Researcher: This site on a lipoprotein from Verrucomicrobiaceae is mostly helical and mixes greasy side chains with polar and charged ones. A binder has to cover the greasy surface without leaving buried polar groups unpaired.

The target sequence is: MKSLPLLALASLLLCSCSGTHSTIRDGYAYQMTEDQAGTLVDTVIRSNIVNDRMLPGSKLVASGYDRAMTDTQTYTATAVAVPRLNAYGFEVQHEGTMFNGPTKAKHIFATLNERAALVGPRVSVK

The starting nanobody is: DVQLQESGGGLVQAGGSLRLSCAASGSILSSLVAGWWRQAPGKEREFVARIWDNSDIALADSVKGRFTISIDSAENTLALQMNRLKPEDTAVYYCFAFGYNVYWGQGTQVTVSS

Predicted complex (target, then binder):
Amino acid sequence: MKSLPLLALASLLLCSCSGTHSTIRDGYAYQMTEDQAGTLVDTVIRSNIVNDRMLPGSKLVASGYDRAMTDTQTYTATAVAVPRLNAYGFEVQHEGTMFNGPTKAKHIFATLNERAALVGPRVSVK
Amino acid sequence: DVQLQESGGGLVQAGGSLRLSCAASGSILSSLVAGWWRQAPGKEREFVARIWDNSDIALADSVKGRFTISIDSAENTLALQMNRLKPEDTAVYYCFAFGYNVYWGQGTQVTVSS
């Protein structure tokens, strides 16, 4: 029998999902040094990227990607200085065509904040 | 994969001492951060102490001068020496370690009476 319309629609939905991008952040920062903030973004990106697919970054910016066939998803974590509080907040940007991109970006962001809370006190950025 | 297991908890009188140990199945020295949290009944979890990069130590203000954190590389353990214990130190103590991945112990109960 030819596939059910529902199965065909489900296949199309899976195939028709195209690129997504967003920036994930909140209003918190964590007291730490610049080196500690840079190490956190680097290590969290590395811990979420298979086979060391790191991209060139900077002291406070780490990027890496996932690839599945022709689909690619890039994740960038940035430590954003809050000098008046001696603290760093975090942003995670993602861009690409993989369906799990938004969910993984949220996971990376949550991991960054969870680890930062083990390094220094949380402060509100206002 | 690293597994962490705490030991050394128990009941002690105020003013006493305990030494907690956290044994690791993988190398504790390869972790970026290793440390201790605690949670008393009905309270939020609380940072106790951590070692960053096997050298930079931070302690919560409430335990400075009483607690000491260290790594025993020969035994591959993280230790928390707790001296001059107070009833407010009563909690479940959890060890943690992270580098690329985060690992947690299951916790050990410390009860300080009086």
């Amino acid at each position: 029998m030819k596939s059910l319309p529902l199965l065909a629609l489900a296949s199309l939905l899976l195939c028709s999902c195209s690129g997504t991008h967003s920036t994930i952040r909140d209003g918190y920062a964590y007291q730490m040094t610049e080196d500690q903030a840079g190490t956190l973004v680097d290590t969290v990106i590395r811990s979420n990227i298979v086979n060391d697919r790191m991209l060139p970054g900077s002291k406070l910016v780490a990027s890496g990607y996932d690839r599945a066939m022709t689909d690619t998803q890039t994740y960038t974590a940035t430590a954003v200085a809050v000098p008046r509080l001696n603290a760093y907040g975090f942003e995670v940007q993602h861009e690409g065509t993989m369906f799990n991109g938004p969910t993984k970006a949220k996971h990376i962001f949550a991991t960054l904040n969870e680890r930062a809370a083990l390094v220094g006190p949380r402060v509100s950025v206002k | 994969d690293v597994q962490l297991q705490e030991s050394g908890g128990g009941l002690v009188q105020a003013g006493g001492s305990l030494r907690l140990s956290c044994a690791a199945s993988g190398s504790i020295l390869s972790s970026l951060v290793a440390g201790w949290w605690r949670q008393a009944p009905g309270k939020e979890r609380e940072f106790v102490a951590r070692i960053w990069d096997n050298s930079d130590i931070a302690l919560a203000d409430s335990v400075k001068g009483r607690f000491t954190i260290s790594i025993d590389s020969a035994e591959n353990t993280l230790a928390l020496q707790m001296n001059r214990l107070k009833p407010e130190d009563t909690a479940v103590y959890y060890c943690f370690a992270f580098g690329y991945n985060v690992y947690w112990g299951q916790g050990t109960q410390v009860t300080v009476s009086s």

Modeller: All structures here are computed, and every change in binding is predicted rather than measured. Numbering runs sequentially along each chain, without an antibody scheme.

At the start, the binder's framework residues Trp37, Phe47 and Trp104 gather around target Leu118. Its CDR2 loop meets target Gln36, Thr39 and Val119, while CDR3 lies against Leu118 and Arg115 and reaches Leu40, Thr43, Arg46 and Ser47. Each variant is compared with the baseline, the best design so far.

Researcher: What is the binding outcome of N101G in the binder's CDR3?

Modeller: No meaningful shift is predicted, so the baseline stays. Asn101 only grazes target Ser47 and Arg115, and glycine still brushes Arg115. The amide seems to contribute little.

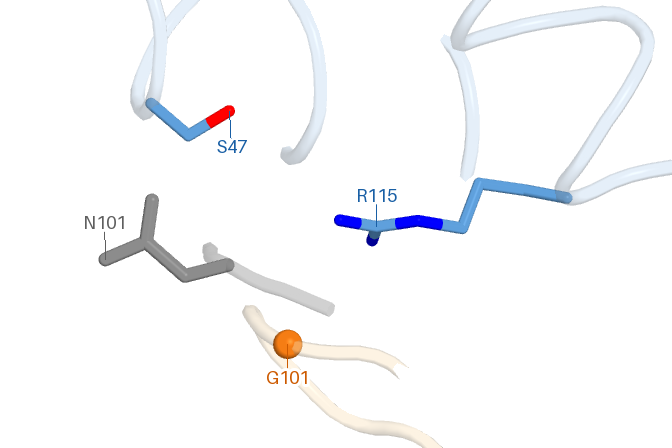
N101G near target Ser47 and Arg115, with the old side chain gray, the new one orange and target residues blue. Each close-up shows one of several predicted models, with close polar atoms joined by dashes; the text counts only contacts that most of the models share.

Researcher: Would Y100S, next door, make binding worse or better?

Modeller: Better, in the prediction, and it becomes the baseline. Tyr100 rests against target Thr43, Arg46 and Ser47 and makes backbone hydrogen bonds with Ser47 and Arg115. Serine keeps only the bond to Arg115. Lost contacts don't explain a gain, though the ring may be an awkward fit on that polar patch.

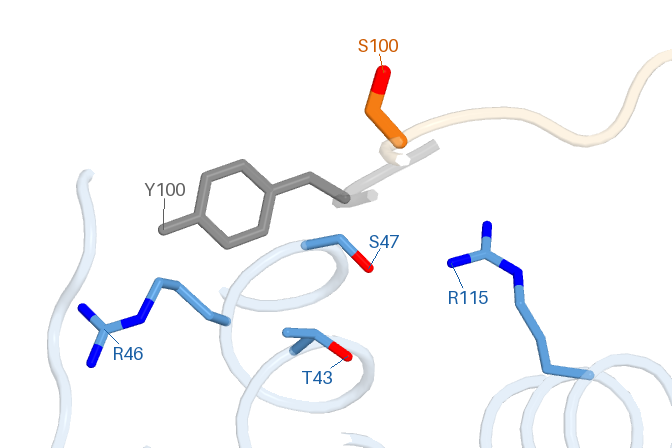
Y100S with target Thr43, Arg46, Ser47 and Arg115.

Researcher: How does L32W in CDR1 affect the favourability of binding?

Modeller: The computed favourability goes down, and the edit is dropped. Leu32 hardly reaches target Thr39, whereas tryptophan presses against Leu40 and Thr43. Despite the added contact, the bulky ring may crowd the helix and disturb the fit nearby.

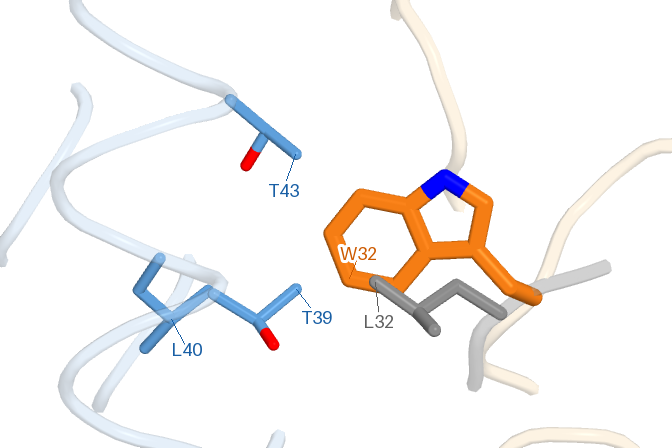
L32W with target Thr39, Leu40 and Thr43.

Researcher: After W52H/S100D, does binding fall, rise or stay level?

Modeller: It is predicted to fall sharply, so neither edit is kept. In CDR2, Trp52 spans target Gln36, Thr39 and Val119, while Ser100 has its backbone bond to Arg115. The variant has no reliable docking position. Histidine offers a smaller, more polar ring and aspartate adds charge, but their effects can't be separated.

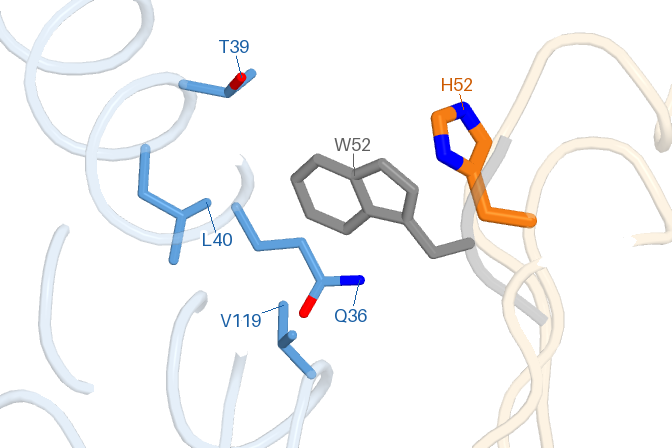
W52H laid onto the earlier design's pose, with target Gln36, Thr39, Leu40 and Val119.

Researcher: Is W52L/V102W expected to enhance or reduce affinity?

Modeller: It is expected to reduce it greatly, and the baseline stands. Leucine keeps position 52 greasy but gives up the broad ring, while tryptophan adds bulk where CDR3's Val102 meets target Leu118. Either could explain why no convincing complex emerges.

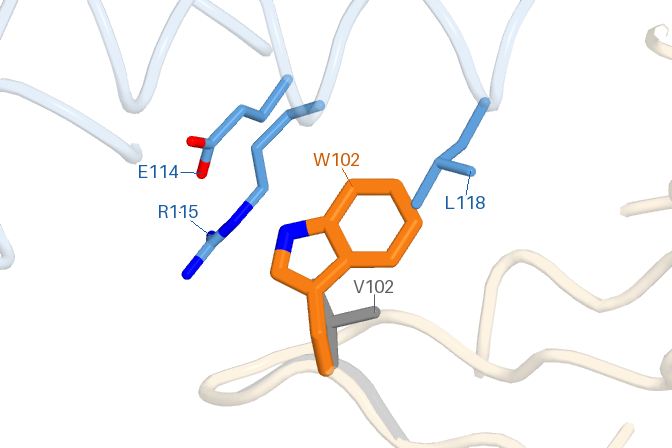
V102W laid onto the earlier design's pose, with target Glu114, Arg115 and Leu118.

Researcher: What comes of W52Q alone?

Modeller: A large predicted reduction, so Trp52 stays. This single edit is enough to leave the binder's placement uncertain. Glutamine can form hydrogen bonds, but it probably cannot replace a rigid, flat surface lying across target Gln36, Thr39 and Val119.

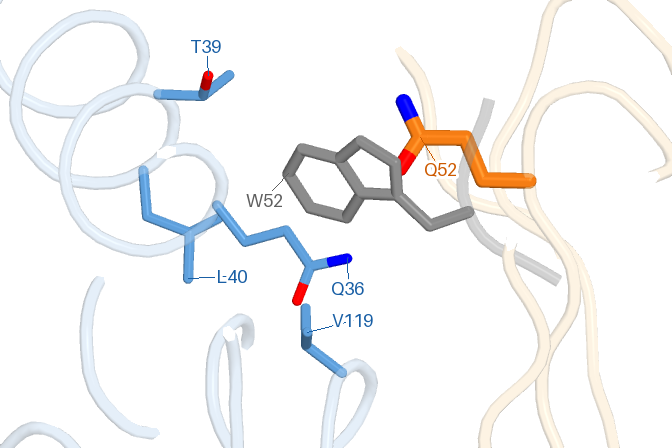
W52Q laid onto the earlier design's pose, with target Gln36, Thr39, Leu40 and Val119.

Researcher: Would V33W/R50W/V102W help or harm binding?

Modeller: The modelled binding is much worse, and none is retained. In the baseline, CDR1's Val33 skims target Leu118 and Val119, and Val102 sits against Leu118. CDR2's Arg50 leans on Val119 and hydrogen bonds to its backbone and to Gln36. The variant finds no dependable pose, perhaps through overcrowding, the loss of arginine's bonds, or both.

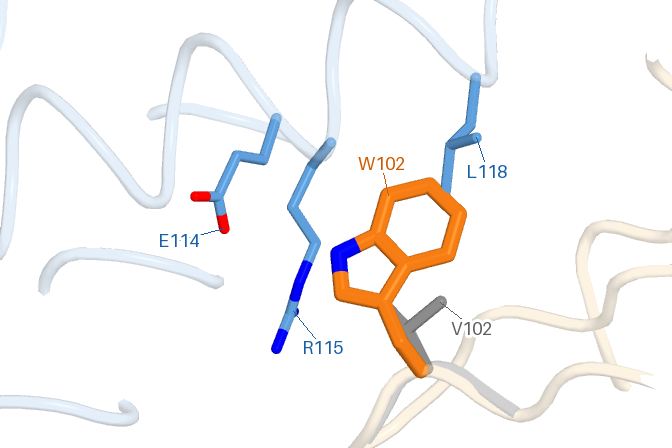
V102W laid onto the earlier design's pose, with target Glu114, Arg115 and Leu118.

Researcher: What does F98L/N101G, both in CDR3, do to the favourability of binding?

Modeller: It goes up in the prediction, and both edits enter the baseline. Phe98 contacts target Leu40, Arg115 and Leu118, whereas leucine keeps only Arg115. Position 101 brushes Arg115 either way. Since N101G alone was neutral on an earlier baseline, F98L is the likelier contributor. A smaller side chain may let the loop settle more comfortably.

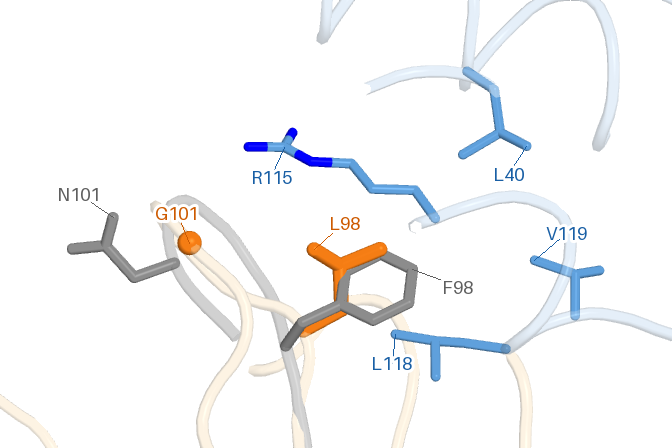
F98L/N101G with target Leu40, Arg115, Leu118 and Val119.

Researcher: With R50I/V102K, does binding go down, go up or hold?

Modeller: Predicted binding drops steeply, and the pair is discarded. Isoleucine's side chain cannot reproduce Arg50's bond to the backbone of target Val119. Val102 lies against target Glu114 and Leu118, so lysine might pair with the glutamate, but it also brings charge beside the leucine. No trustworthy pose is available to tell these effects apart.

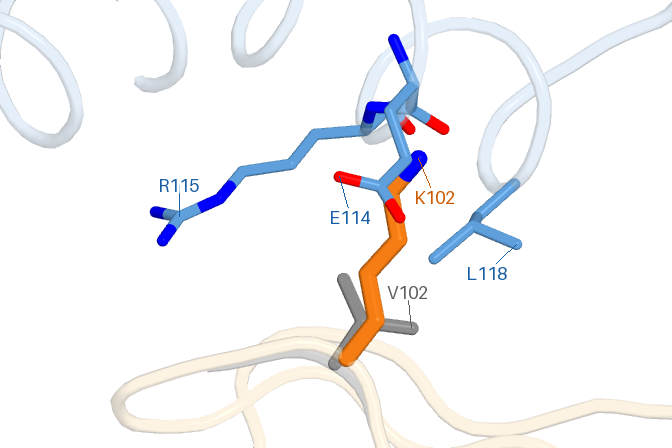
V102K laid onto the earlier design's pose, with target Glu114, Arg115 and Leu118.

Researcher: Should V33F/W52L be affinity-enhancing or affinity-reducing?

Modeller: It is expected to be strongly reducing, leaving the baseline unchanged. Phenylalanine enlarges a residue that only skims target Leu118 and Val119, and leucine again replaces the ring covering Gln36, Thr39 and Val119. The docking becomes uncertain, so a neighbouring aromatic apparently doesn't make up for Trp52.

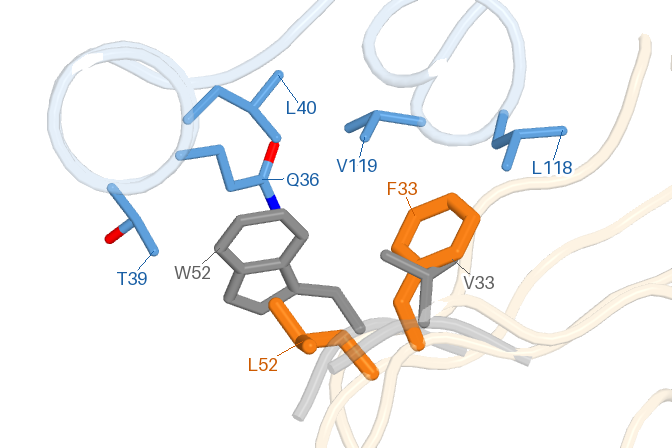
V33F/W52L laid onto the earlier design's pose, with target Gln36, Thr39, Leu40, Leu118 and Val119.

Researcher: What is the outcome for R50L/D56R/L98F?

Modeller: A large reduction is predicted, and all are set aside. The edits remove Arg50, which bonds to the target's Val119 backbone, and reverse the charge of CDR2's Asp56, which bonds to Gln36. They also restore phenylalanine where Leu98 meets Arg115. No reliable pose remains. Earlier designs dock with Phe98, so the CDR2 edits are the stronger suspects.

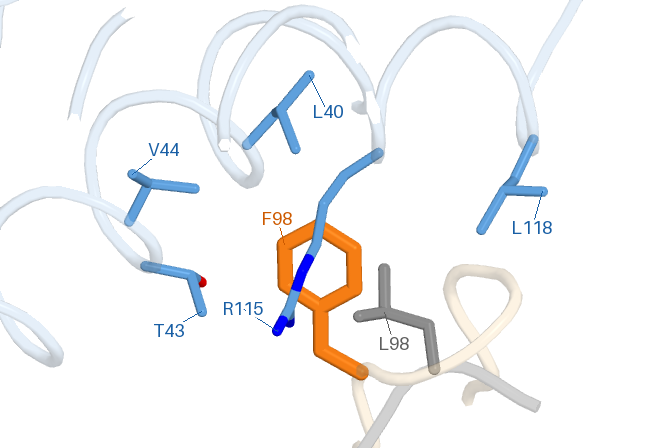
L98F with target Leu40, Thr43, Val44, Arg115 and Leu118.

Researcher: Would S100R make this a better or a worse binder?

Modeller: Neither, as predicted, so serine stays. In this baseline Ser100 makes only glancing contact with target Arg115, and arginine forms a backbone hydrogen bond to it. That bond doesn't use the new side chain, and it brings no clear gain.

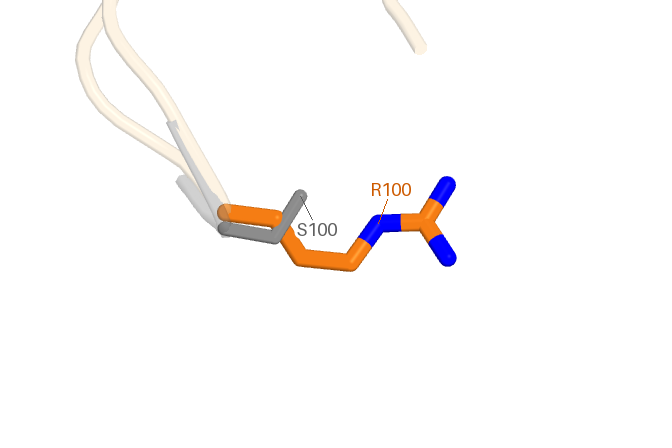
Close-up of S100R, with no target residue near enough to be drawn.

Researcher: How is the favourability of binding affected by L29T/A34V/S100R?

Modeller: The computed favourability rises, making this the new baseline. Arg100 again makes the backbone bond to target Arg115. CDR1 positions 29 and 34 have no consistent target contact before or after. Since S100R alone changes little, the gain seems to need one or both CDR1 edits. They may shape the loop or its support, but the contacts don't show how.

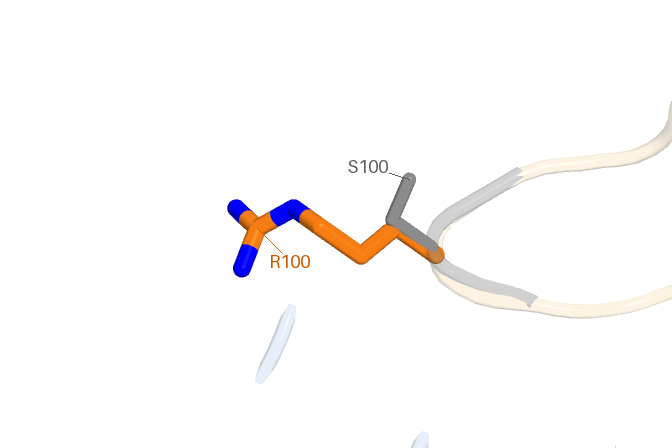
S100R in the L29T/A34V/S100R variant, with no target residue near enough to be drawn.

Researcher: After R50H/L98H/V102L, is binding lower, higher or level?

Modeller: Far lower in the prediction, so nothing carries forward. Histidine is shorter than Arg50 and may not reach the target's Val119 backbone. A polar ring also replaces Leu98 against Arg115, and a longer side chain replaces Val102 against Leu118. With no credible pose, the loss can't be assigned to any one edit.

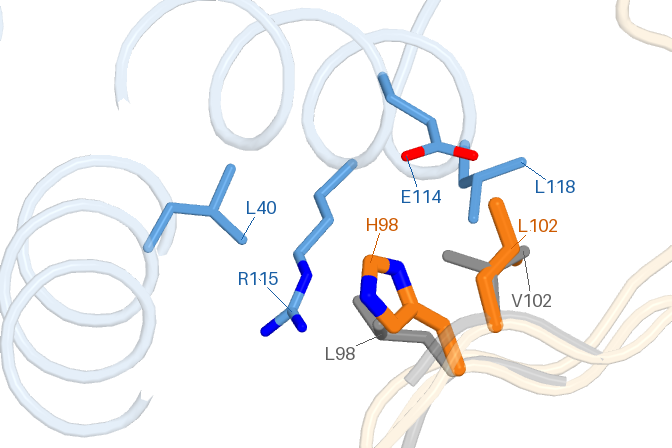
L98H/V102L laid onto the earlier design's pose, with target Leu40, Glu114, Arg115 and Leu118.

Researcher: Is W52A expected to strengthen or weaken binding?

Modeller: It is expected to weaken it greatly, and the baseline holds. Alanine just reaches target Gln36 and gives up Thr39 and Val119. The binder gains contacts from Val33 to Val119 and Val102 to Arg115, plus a hydrogen bond from Asp53 to Gln36. However, its Trp37 loses target Ala117, and its Phe47 loses Leu118 and Val119. Trp52 therefore appears to help seat the framework too.

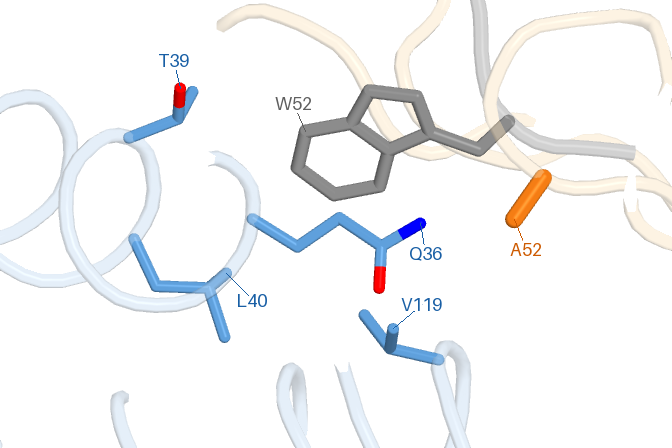
W52A with target Gln36, Thr39, Leu40 and Val119.

Researcher: What binding outcome follows from R50Y/F96K?

Modeller: A large predicted reduction, with a different pose, and the variant is rejected. Arg50's hold on target Val119 gives way to tyrosine against Thr43. CDR3's Phe96 lies on target Leu118, whereas lysine contacts and hydrogen bonds to Thr39. A charged group suits a leucine surface poorly, which may contribute to the move, though both edits remove original contacts.

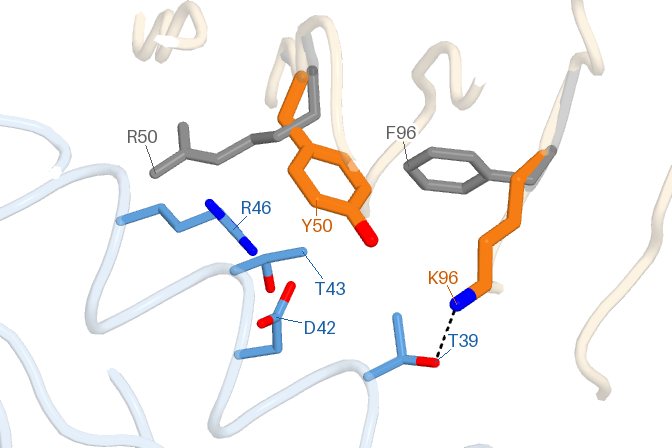
R50Y/F96K, with the old binder laid onto the new pose, beside target Thr39, Asp42, Thr43 and Arg46.

Researcher: Would W52Q/V102M leave binding worse or better?

Modeller: Much worse as modelled, and neither edit stays. Trp52's cover of target Gln36, Thr39 and Val119 is removed, and flexible methionine replaces Val102 beside Leu118. The placement is unreliable, as it was with W52Q alone. Methionine offers no rescue, but its own effect is unknown.

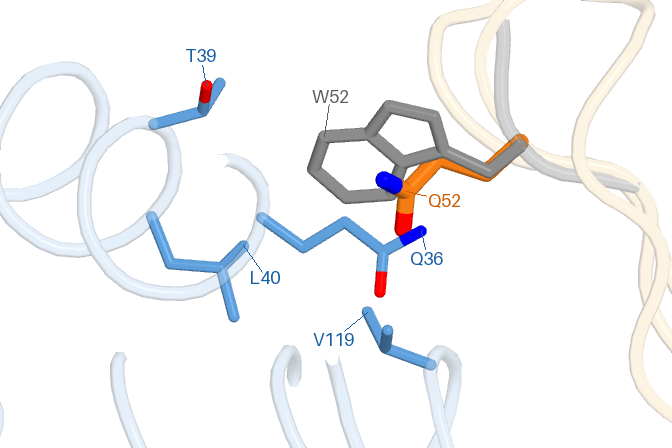
W52Q laid onto the earlier design's pose, with target Gln36, Thr39, Leu40 and Val119.

Researcher: How does the favourability of binding respond to L32F/R100Y?

Modeller: It falls a long way in the prediction, so the baseline is kept. Position 32 trades a faint touch on target Thr39 for one on Thr43, and Tyr100 keeps the backbone bond to Arg115. These small changes don't explain the loss. It does echo the earlier preferences for leucine over tryptophan at 32 and serine over tyrosine at 100.

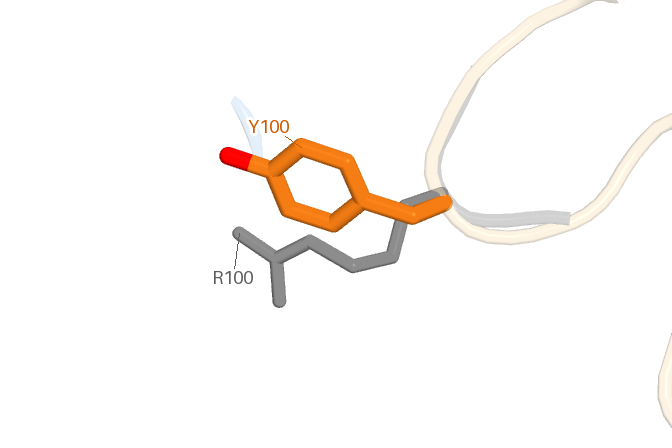
Close-up of R100Y, with no target residue near enough to be drawn.

Researcher: Which design comes out best overall?

Modeller: The one carrying L29T/A34V/F98L/Y100R/N101G relative to the start. It is predicted to bind far better than the starting nanobody, and its interface is modelled with confidence.

Its sequence is: DVQLQESGGGLVQAGGSLRLSCAASGSITSSLVVGWWRQAPGKEREFVARIWDNSDIALADSVKGRFTISIDSAENTLALQMNRLKPEDTAVYYCFALGRGVYWGQGTQVTVSS

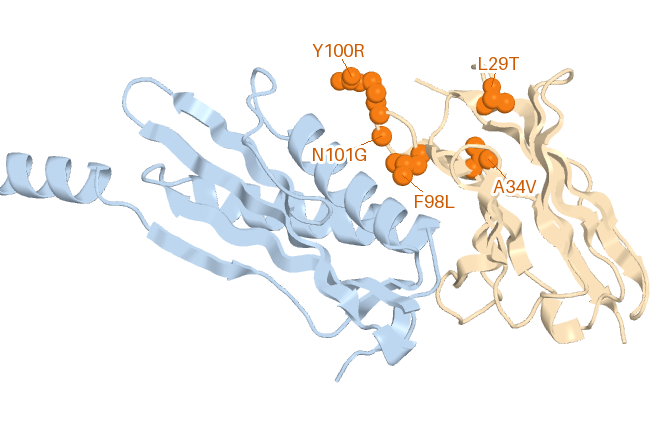
The whole final complex, with the target pale blue, the binder pale orange and side chains that differ from the start as orange spheres.

Researcher: What does this target want from a binder?

Modeller: The predictions favor a hydrophobic cradle for target Leu118, built from binder Trp37, Phe47, Phe96, Val102 and Trp104, with Phe47 extending along Val119, Gly120 and Pro121. Beside it they favor the broad ring of Trp52 across target Gln36, Thr39 and Val119. Every replacement there fares much worse, including glutamine and alanine on their own.

They also favor keeping Arg50 to bond with the target's Val119 backbone, Asp56 to bond with Gln36, and compact Val102, although none of these is changed in isolation. Against target Arg115, the preferred loop has leucine at 98 and a backbone bond from position 100, where serine or arginine serves. Thr29 and Val34 accompany a predicted gain without steady target contact.

The predictions argue against aromatic bulk at 32, tyrosine at 100 and probably charge beside target Leu118. At the edges of this site, extra contact alone is a poor guide to predicted binding.